# Side-chain replacements in an antibody Fv against a DUF4180 protein

Target, a DUF4180 domain-containing protein from Bacillota: MNYRVVNKNNVKYIEFASEAWKLSSEQDVVDCISICMEKDIYTIIFPSKVLSEDFFNLKTRLAGMALQKFINYHVKVAVIIEDEEQYNDRFKEMIMEANKGNNFRTFKNIQEAEIWISKL

Starting Fv: VH: QITLKESGPTLVKPTQTLTLTCTFSGFSFSKSRVYVSWIRQPPGKALEWLASIFFTGKKVNNPSLKSRLTVTKDTSKNQVVLTMTNMDPVDTATYYCARFPIFISLLGNEVVWGQGTLVTVSS VL: DIQMTQSPSSLSTSVGDRVTITCRASQGIYKYLAWYQQKPGKAPKLLIYAADKLQSGVASRFSGSGSGTDFTFTISSLQPEDVATYFCQQLFSPELTFGQGTKLEIK

The two are predicted to dock like this:
Amino acid sequence: MNYRVVNKNNVKYIEFASEAWKLSSEQDVVDCISICMEKDIYTIIFPSKVLSEDFFNLKTRLAGMALQKFINYHVKVAVIIEDEEQYNDRFKEMIMEANKGNNFRTFKNIQEAEIWISKL
Amino acid sequence: QITLKESGPTLVKPTQTLTLTCTFSGFSFSKSRVYVSWIRQPPGKALEWLASIFFTGKKVNNPSLKSRLTVTKDTSKNQVVLTMTNMDPVDTATYYCARFPIFISLLGNEVVWGQGTLVTVSS
Amino acid sequence: DIQMTQSPSSLSTSVGDRVTITCRASQGIYKYLAWYQQKPGKAPKLLIYAADKLQSGVASRFSGSGSGTDFTFTISSLQPEDVATYFCQQLFSPELTFGQGTKLEIK
Repeated sequence: MNYRVVNKNNVKYIEFASEAWKLSSEQDVVDCISICMEKDIYTIIFPSKVLSEDFFNLKTRLAGMALQKFINYHVKVAVIIEDEEQYNDRFKEMIMEANKGNNFRTFKNIQEAEIWISKL
Repeated sequence: QITLKESGPTLVKPTQTLTLTCTFSGFSFSKSRVYVSWIRQPPGKALEWLASIFFTGKKVNNPSLKSRLTVTKDTSKNQVVLTMTNMDPVDTATYYCARFPIFISLLGNEVVWGQGTLVTVSS
Repeated sequence: DIQMTQSPSSLSTSVGDRVTITCRASQGIYKYLAWYQQKPGKAPKLLIYAADKLQSGVASRFSGSGSGTDFTFTISSLQPEDVATYFCQQLFSPELTFGQGTKLEIK
């Protein structure tokens, strides 16, 4: 599992990296939440490449389950998506609905995500 | 075989502090993706969740009781301890400890209840 | 928190009858729902986990169905030993919540 703790002035989060690991199961969601509990940090940044193809395929229900479980465990999530056009319309619709809330958001770059985190 | 057992006083006077111990066996708390919860049931009434402690040591308390509740673990003794301050006759209930998994696919194998212990709060 | 609304609160029926009990969650909980049987003076006994999976050692007349917000528990043919109180429980949120229970009796 590849992650690092980022702690700047008003910004704290756990950033996951995809060198050897992808979020692909309920167990992975639980592992992410467990790290948040251990570090006492409830904000996560995922690069999109950390998320498996099953996450982007809404028929698997992985994304929906993950979002709701993060919400219930009070974990705020930012996903870095540089090019939204590569994703299907179903996933784009899910992103649009999620971005209306303040629990799960997508950003083009990490700087935008950090601005959002600083206002939480 | 996984077992949990509650122990502690069965009679407590109003205003006193209740301390209950859940002793468990058959699993490693630090190596399992589980949590232990304290749940109570007043006579003839519904179950009420009180507090949980996760394998990581993270704690969650029922917000309606949060200032009265402390939950801790002692992994060397295979124990989880509940402390509840300022007891009142309305707190008379059977107190259970129970173990639950965090994820759905193992719920059946990971759910274990203690037998419960009745605590009466009376002068 | 996630409120669980269980109905009916009590039910009186005959041996051999089909029994149906429902729970509704105030938000989607996927299949993170369990059904318990509780007899007087005893701890809850797990019957159904993951909304529809029968616990090992539990009679096949017990079943569950549903996902999301609406869940159903069924006893296909009521037996005398099934007199008990039945509860649902959600486990999707760490703030656990229970249905109020259904007291089941035989006429």

The site is mostly helical. One stretch of the target, E26 to E38, mixes acidic side chains with the nonpolar V30 and M37. Another runs from G64 to Y73, and Y42 lies in a nearby loop.

Binder residues carry HC (heavy chain) or LC (light chain), and unprefixed residues are the target's. Numbering is sequential along each chain. Each variant is compared with the template, the best design so far. All structures and binding outcomes here are predictions, with no measurements behind them.

## 1. HC F54L

HC F54, in CDR-H2, rests against target M37 and Y73. With leucine in its place, the variant scores below the template. It cannot be placed reliably on the target, so poorer packing without the ring is only an inference.

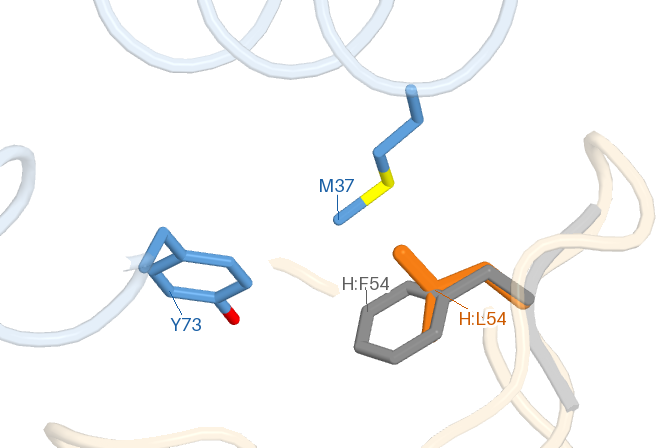
HC F54L overlaid on the template's pose, with the old side chain gray, the new one orange, and target M37 and Y73 blue. Each close-up shows one of several predicted models, with close polar atoms joined by dashes; the text follows the consensus of the predictions, so the two can differ.

## 2. HC R33G

Glycine replaces the CDR-H1 arginine that forms a salt bridge with target D31. Predicted binding is essentially unchanged, and arginine stays. Glycine makes no stable contact, which suggests that the bridge adds little net benefit in this template.

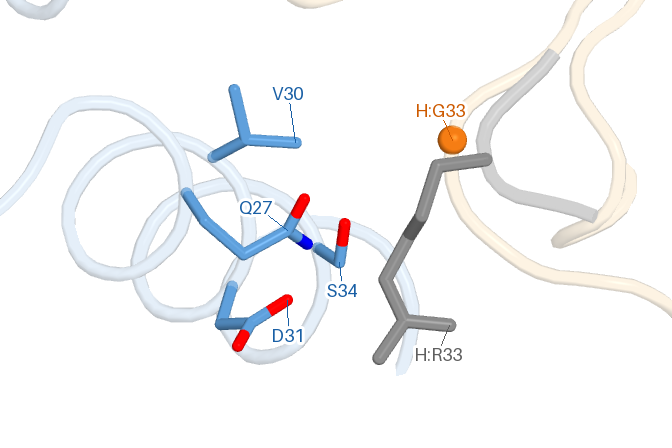
HC R33G beside target Q27, V30, D31 and S34.

## 3. LC Y30Q

In CDR-L1, LC Y30 lies against target M65 and hydrogen-bonds to the backbone of G64 and M65. The glutamine variant scores level with the template and is not kept. It retains the M65 packing without the hydrogen bonds, so those bonds appear dispensable here.

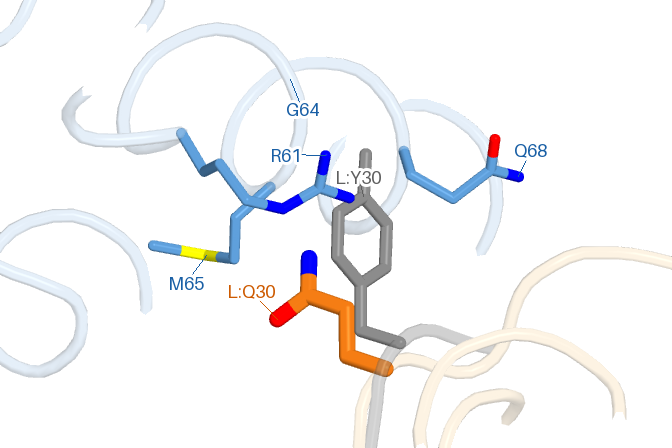
LC Y30Q with target R61, G64, M65 and Q68.

## 4. HC I102L

HC I102, which touches target V30 from CDR-H3, becomes its isomer leucine. The replacement is predicted to boost binding, and this variant becomes the template. Leucine also meets V30, so the contacts alone do not explain the gain. Moving the branch away from the backbone may allow a more comfortable fit.

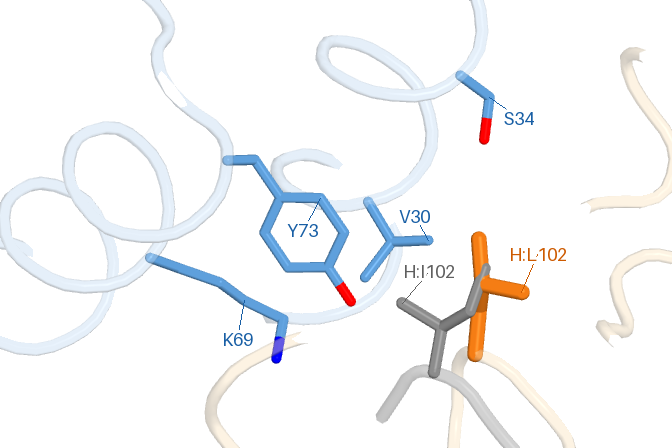
HC I102L among target V30, S34, K69 and Y73.

## 5. LC F92W

Tryptophan replaces LC F92, a CDR-L3 ring that sits against target Q68 and K69 in this template. The variant scores below the template. The indole keeps both partners and adds M65, while HC R33 gains S34 and HC K58 loses a contact with M37. The bulkier ring may shift the Fv unfavorably despite its wider reach.

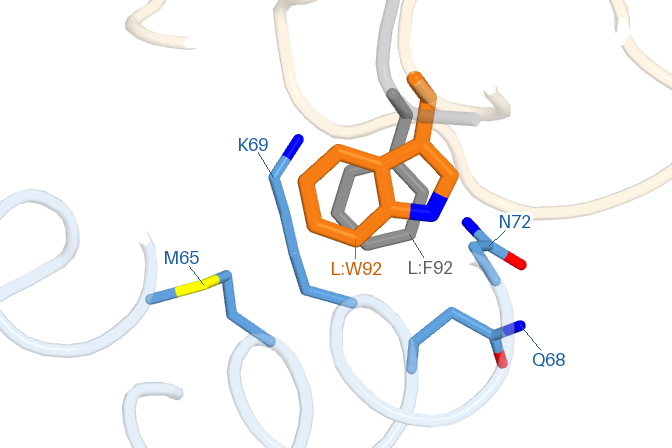
LC F92W against target M65, Q68, K69 and N72.

## 6. HC S105Q

HC S105 in CDR-H3 only grazes target E26. Lengthening it to glutamine makes no appreciable difference, and serine stays. Glutamine finds no lasting partner, and HC F103 loses its contact with V30. Position 105 seems peripheral to the interface.

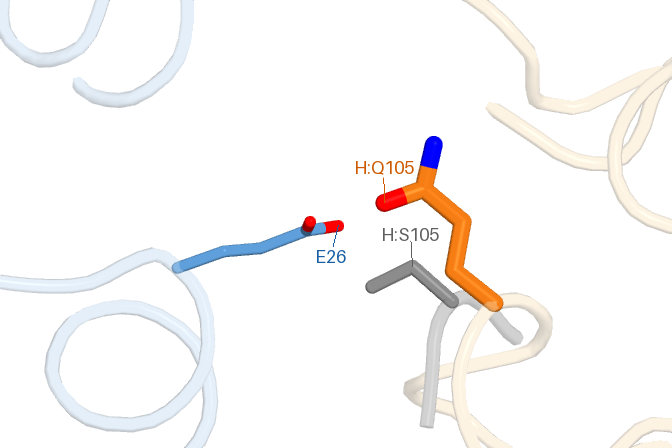
HC S105Q near target E26.

## 7. HC F54V

Valine takes the place of the HC F54 ring that contacts target M37 and Y73. This variant scores far below the template. No trustworthy pose emerges, but a short, branched side chain plausibly cannot span the two target residues.

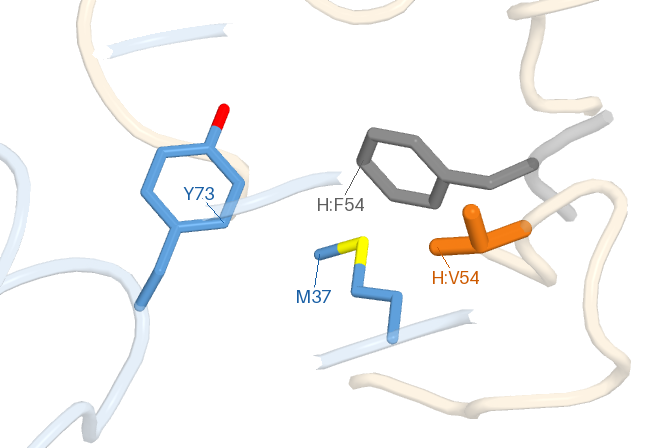
HC F54V with target M37 and Y73.

## 8. HC R33K

HC R33, paired with target D31, is exchanged for lysine, another positive side chain. The two designs score about alike, and the template stands. Lysine preserves the salt bridge, although the similar result with glycine suggests that this template is fairly indifferent to it.

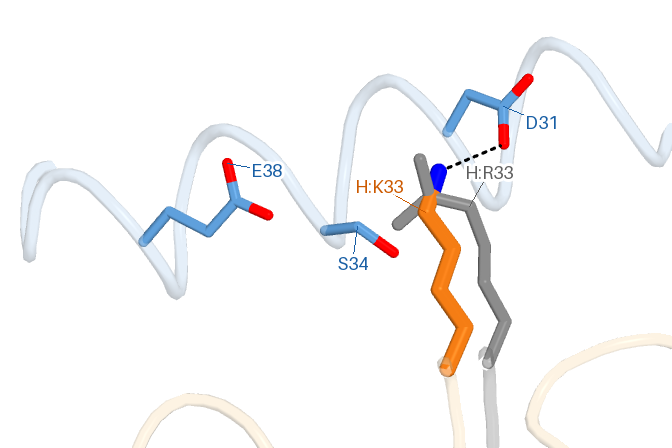
HC R33K alongside target D31, S34 and E38.

## 9. HC F54N

This replacement puts asparagine where HC F54 meets target M37 and Y73. It is predicted to diminish binding sharply, and the pose is uncertain. A small polar amide is probably a poor partner for methionine and a tyrosine ring. Together with leucine and valine, it points to a need for a broad, nonpolar side chain here.

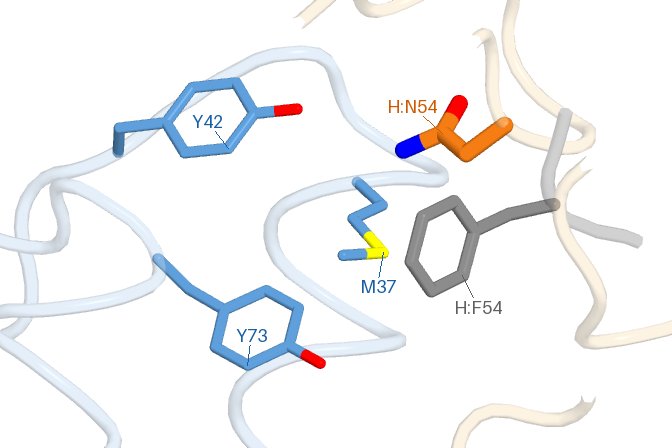
HC F54N near target M37, Y42 and Y73.

## 10. HC F55R

HC F55, in CDR-H2, makes only glancing contact with target S34 and E38. Arginine here scores below the template. It hydrogen-bonds to the M37 backbone but forms no salt bridge with E38, while HC K58 loses M37 and HC F103 loses Q27. The new bond apparently does not repay the lost packing.

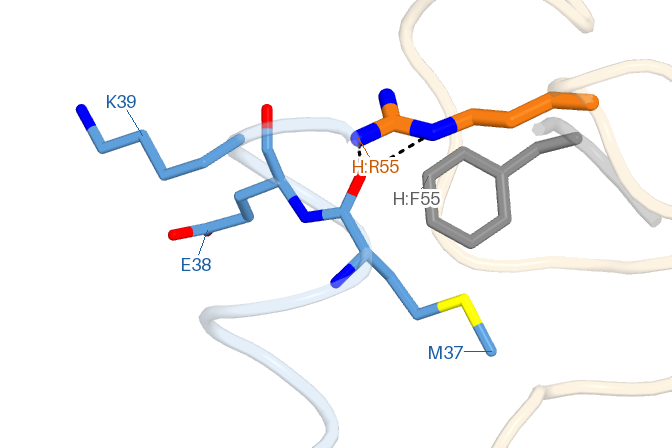
HC F55R, with the template overlaid on the variant's pose, beside target M37, E38 and K39.

## 11. LC F92R

Arginine replaces the LC F92 ring that leans on target Q68 and K69. The change is predicted to diminish binding. The pose is too uncertain to assign contacts, though a positive charge beside K69 could well be unfavorable.

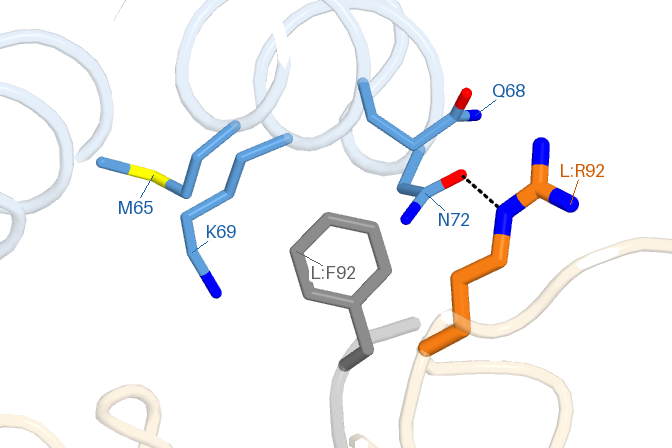
LC F92R with target M65, Q68, K69 and N72.

## 12. HC T56V

HC T56 in CDR-H2 touches target M37 and E38, and valine swaps its hydroxyl for a methyl group. The variant is on a par with the template, so threonine remains. Valine keeps both contacts, suggesting that the shared shape matters more than the hydroxyl.

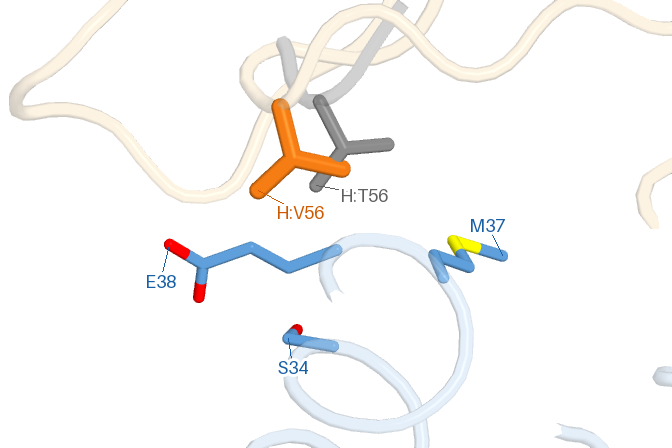
HC T56V against target S34, M37 and E38.

## 13. LC Y32K

LC Y32, in CDR-L1, lies against target E26 and hydrogen-bonds to it. The lysine variant scores below the template and yields no dependable pose. Although lysine could in principle pair with E26, its flexible chain may not reproduce the ring's packing, and nearby K69 may repel it.

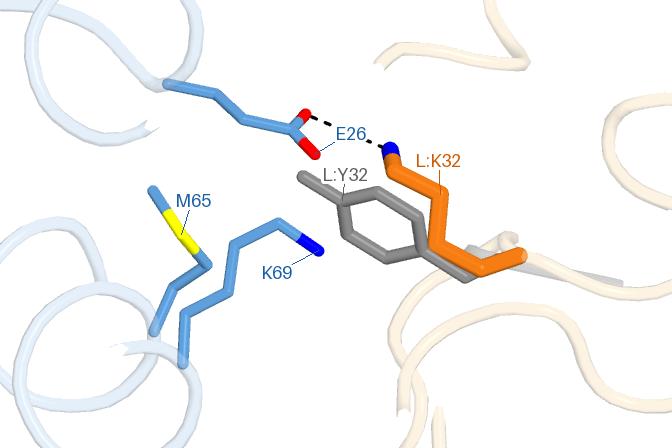
LC Y32K among target E26, M65 and K69.

## 14. HC F55W

Tryptophan replaces HC F55, which just brushes target S34 and E38. The variant scores far above the template and takes its place. The indole presses against S34, M37 and E38 and hydrogen-bonds to E38. HC R33 also gains contact with S34 and a salt bridge to E38. The larger ring probably fills spare room while its NH supplies a donor that phenylalanine lacks.

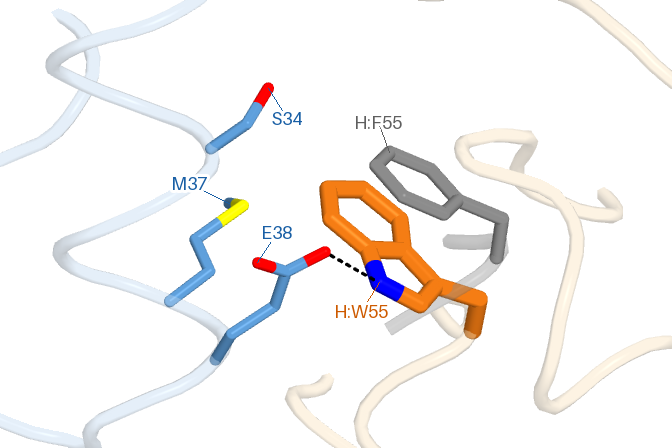
HC F55W beside target S34, M37 and E38.

## 15. HC R33G

HC R33 now bridges to both target D31 and E38 and touches S34. Replacing it with glycine in this template is predicted to diminish binding greatly. Glycine holds no steady contact, and elsewhere LC Y30 loses its bond to the G64 backbone while HC L102 gains Y73.

The same replacement is neutral in variant 2. Arginine's wider network beside HC W55 likely accounts for the difference, so tolerance in one template need not carry over to another.

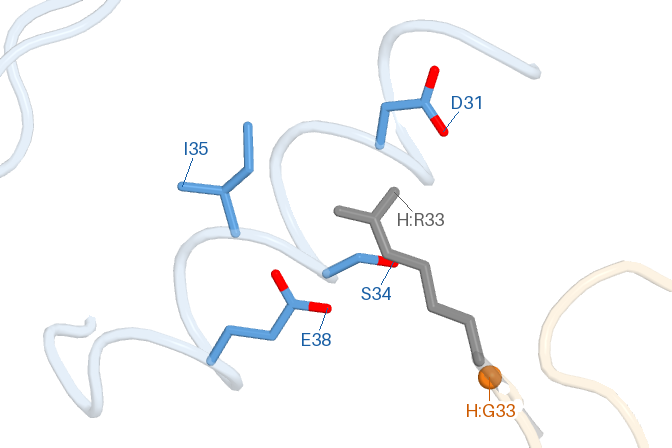
HC R33G with target D31, S34, I35 and E38.

## 16. HC K58W

HC K58, a CDR-H2 residue resting on target Y42, becomes tryptophan. The replacement is predicted to boost binding and joins the template. The indole keeps Y42 and also reaches M37, Y73 and H74. Covering this largely aromatic patch seems to outweigh the loss of the LC Y30 bond to the G64 backbone.

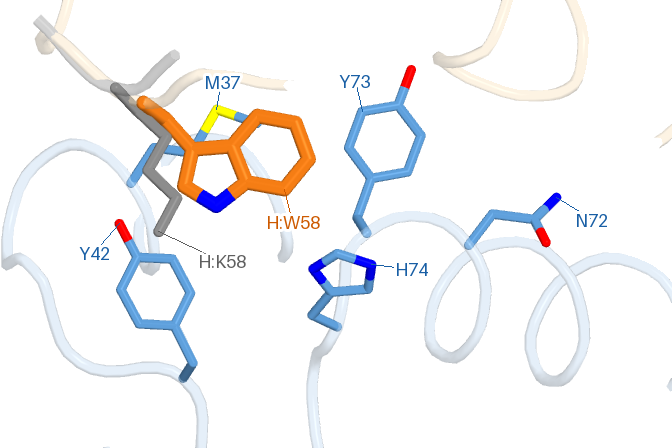
HC K58W among target M37, Y42, N72, Y73 and H74.

## 17. LC F92S

Serine replaces LC F92, which here contacts target M65, Q68 and K69 and bonds to K69 through its own backbone. The result falls far below the template. Serine hydrogen-bonds to N72 through both backbone and side chain, LC S93 gains N72, and LC E95 bonds to H74. However, HC W55 loses its E38 bond and LC Y30 loses R61. The added polar contacts apparently cannot make up for these losses and the missing ring.

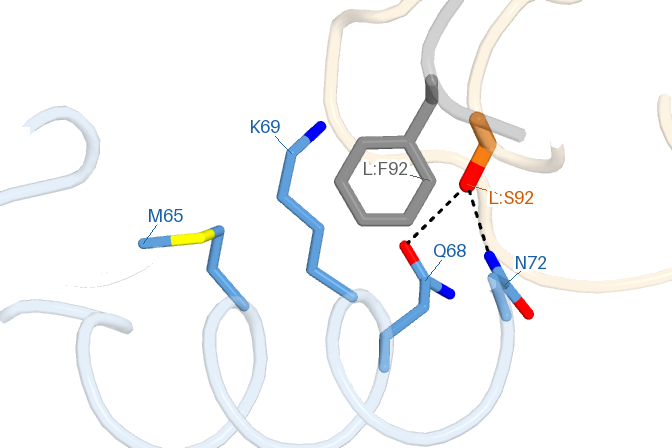
LC F92S near target M65, Q68, K69 and N72.

## The resulting design and what the target favors

The best design is variant 16, which carries HC I102L, HC F55W and HC K58W. It scores far above the starting Fv, and its interface is modelled with confidence.

Final Fv: VH: QITLKESGPTLVKPTQTLTLTCTFSGFSFSKSRVYVSWIRQPPGKALEWLASIFWTGWKVNNPSLKSRLTVTKDTSKNQVVLTMTNMDPVDTATYYCARFPLFISLLGNEVVWGQGTLVTVSS VL: DIQMTQSPSSLSTSVGDRVTITCRASQGIYKYLAWYQQKPGKAPKLLIYAADKLQSGVASRFSGSGSGTDFTFTISSLQPEDVATYFCQQLFSPELTFGQGTKLEIK

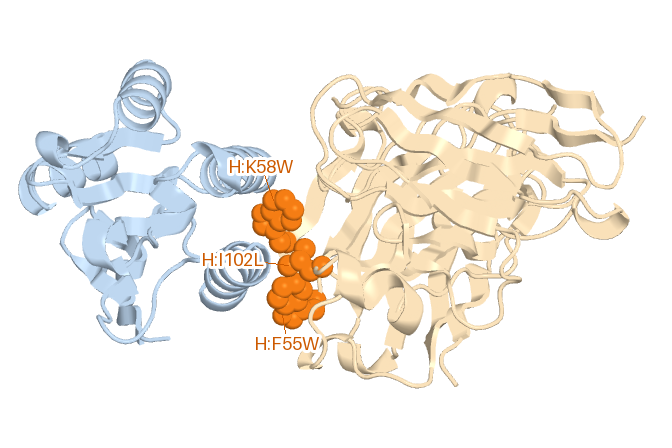
The whole final complex, with the target pale blue, the binder pale orange, and the side chains that differ from the start as orange spheres.

The predictions favor an aromatic CDR-H2 gathered around target M37. HC F54 also meets Y73, HC W55 covers S34 and bonds to E38, and HC W58 extends over Y42, Y73 and H74. With HC W55 present, HC R33 is worth keeping for its salt bridges to D31 and E38. Against V30, leucine is preferred to isoleucine at HC 102. On the light chain, the predictions favor phenylalanine at LC 92, along M65, Q68 and K69, and tyrosine at LC 32, facing E26.

LC Y30Q, HC T56V and HC S105Q are tolerated in the templates tested, while HC F103 and LC P94 make contacts whose importance is untested. The predictions argue against smaller or polar residues at HC 54, positive charges in place of the rings at HC 55, LC 32 and LC 92, and glycine at HC 33 alongside HC W55. Ring size should suit the position: tryptophan is favored at HC 55 and HC 58, whereas at LC 92 both enlarging and removing the ring are predicted to diminish binding.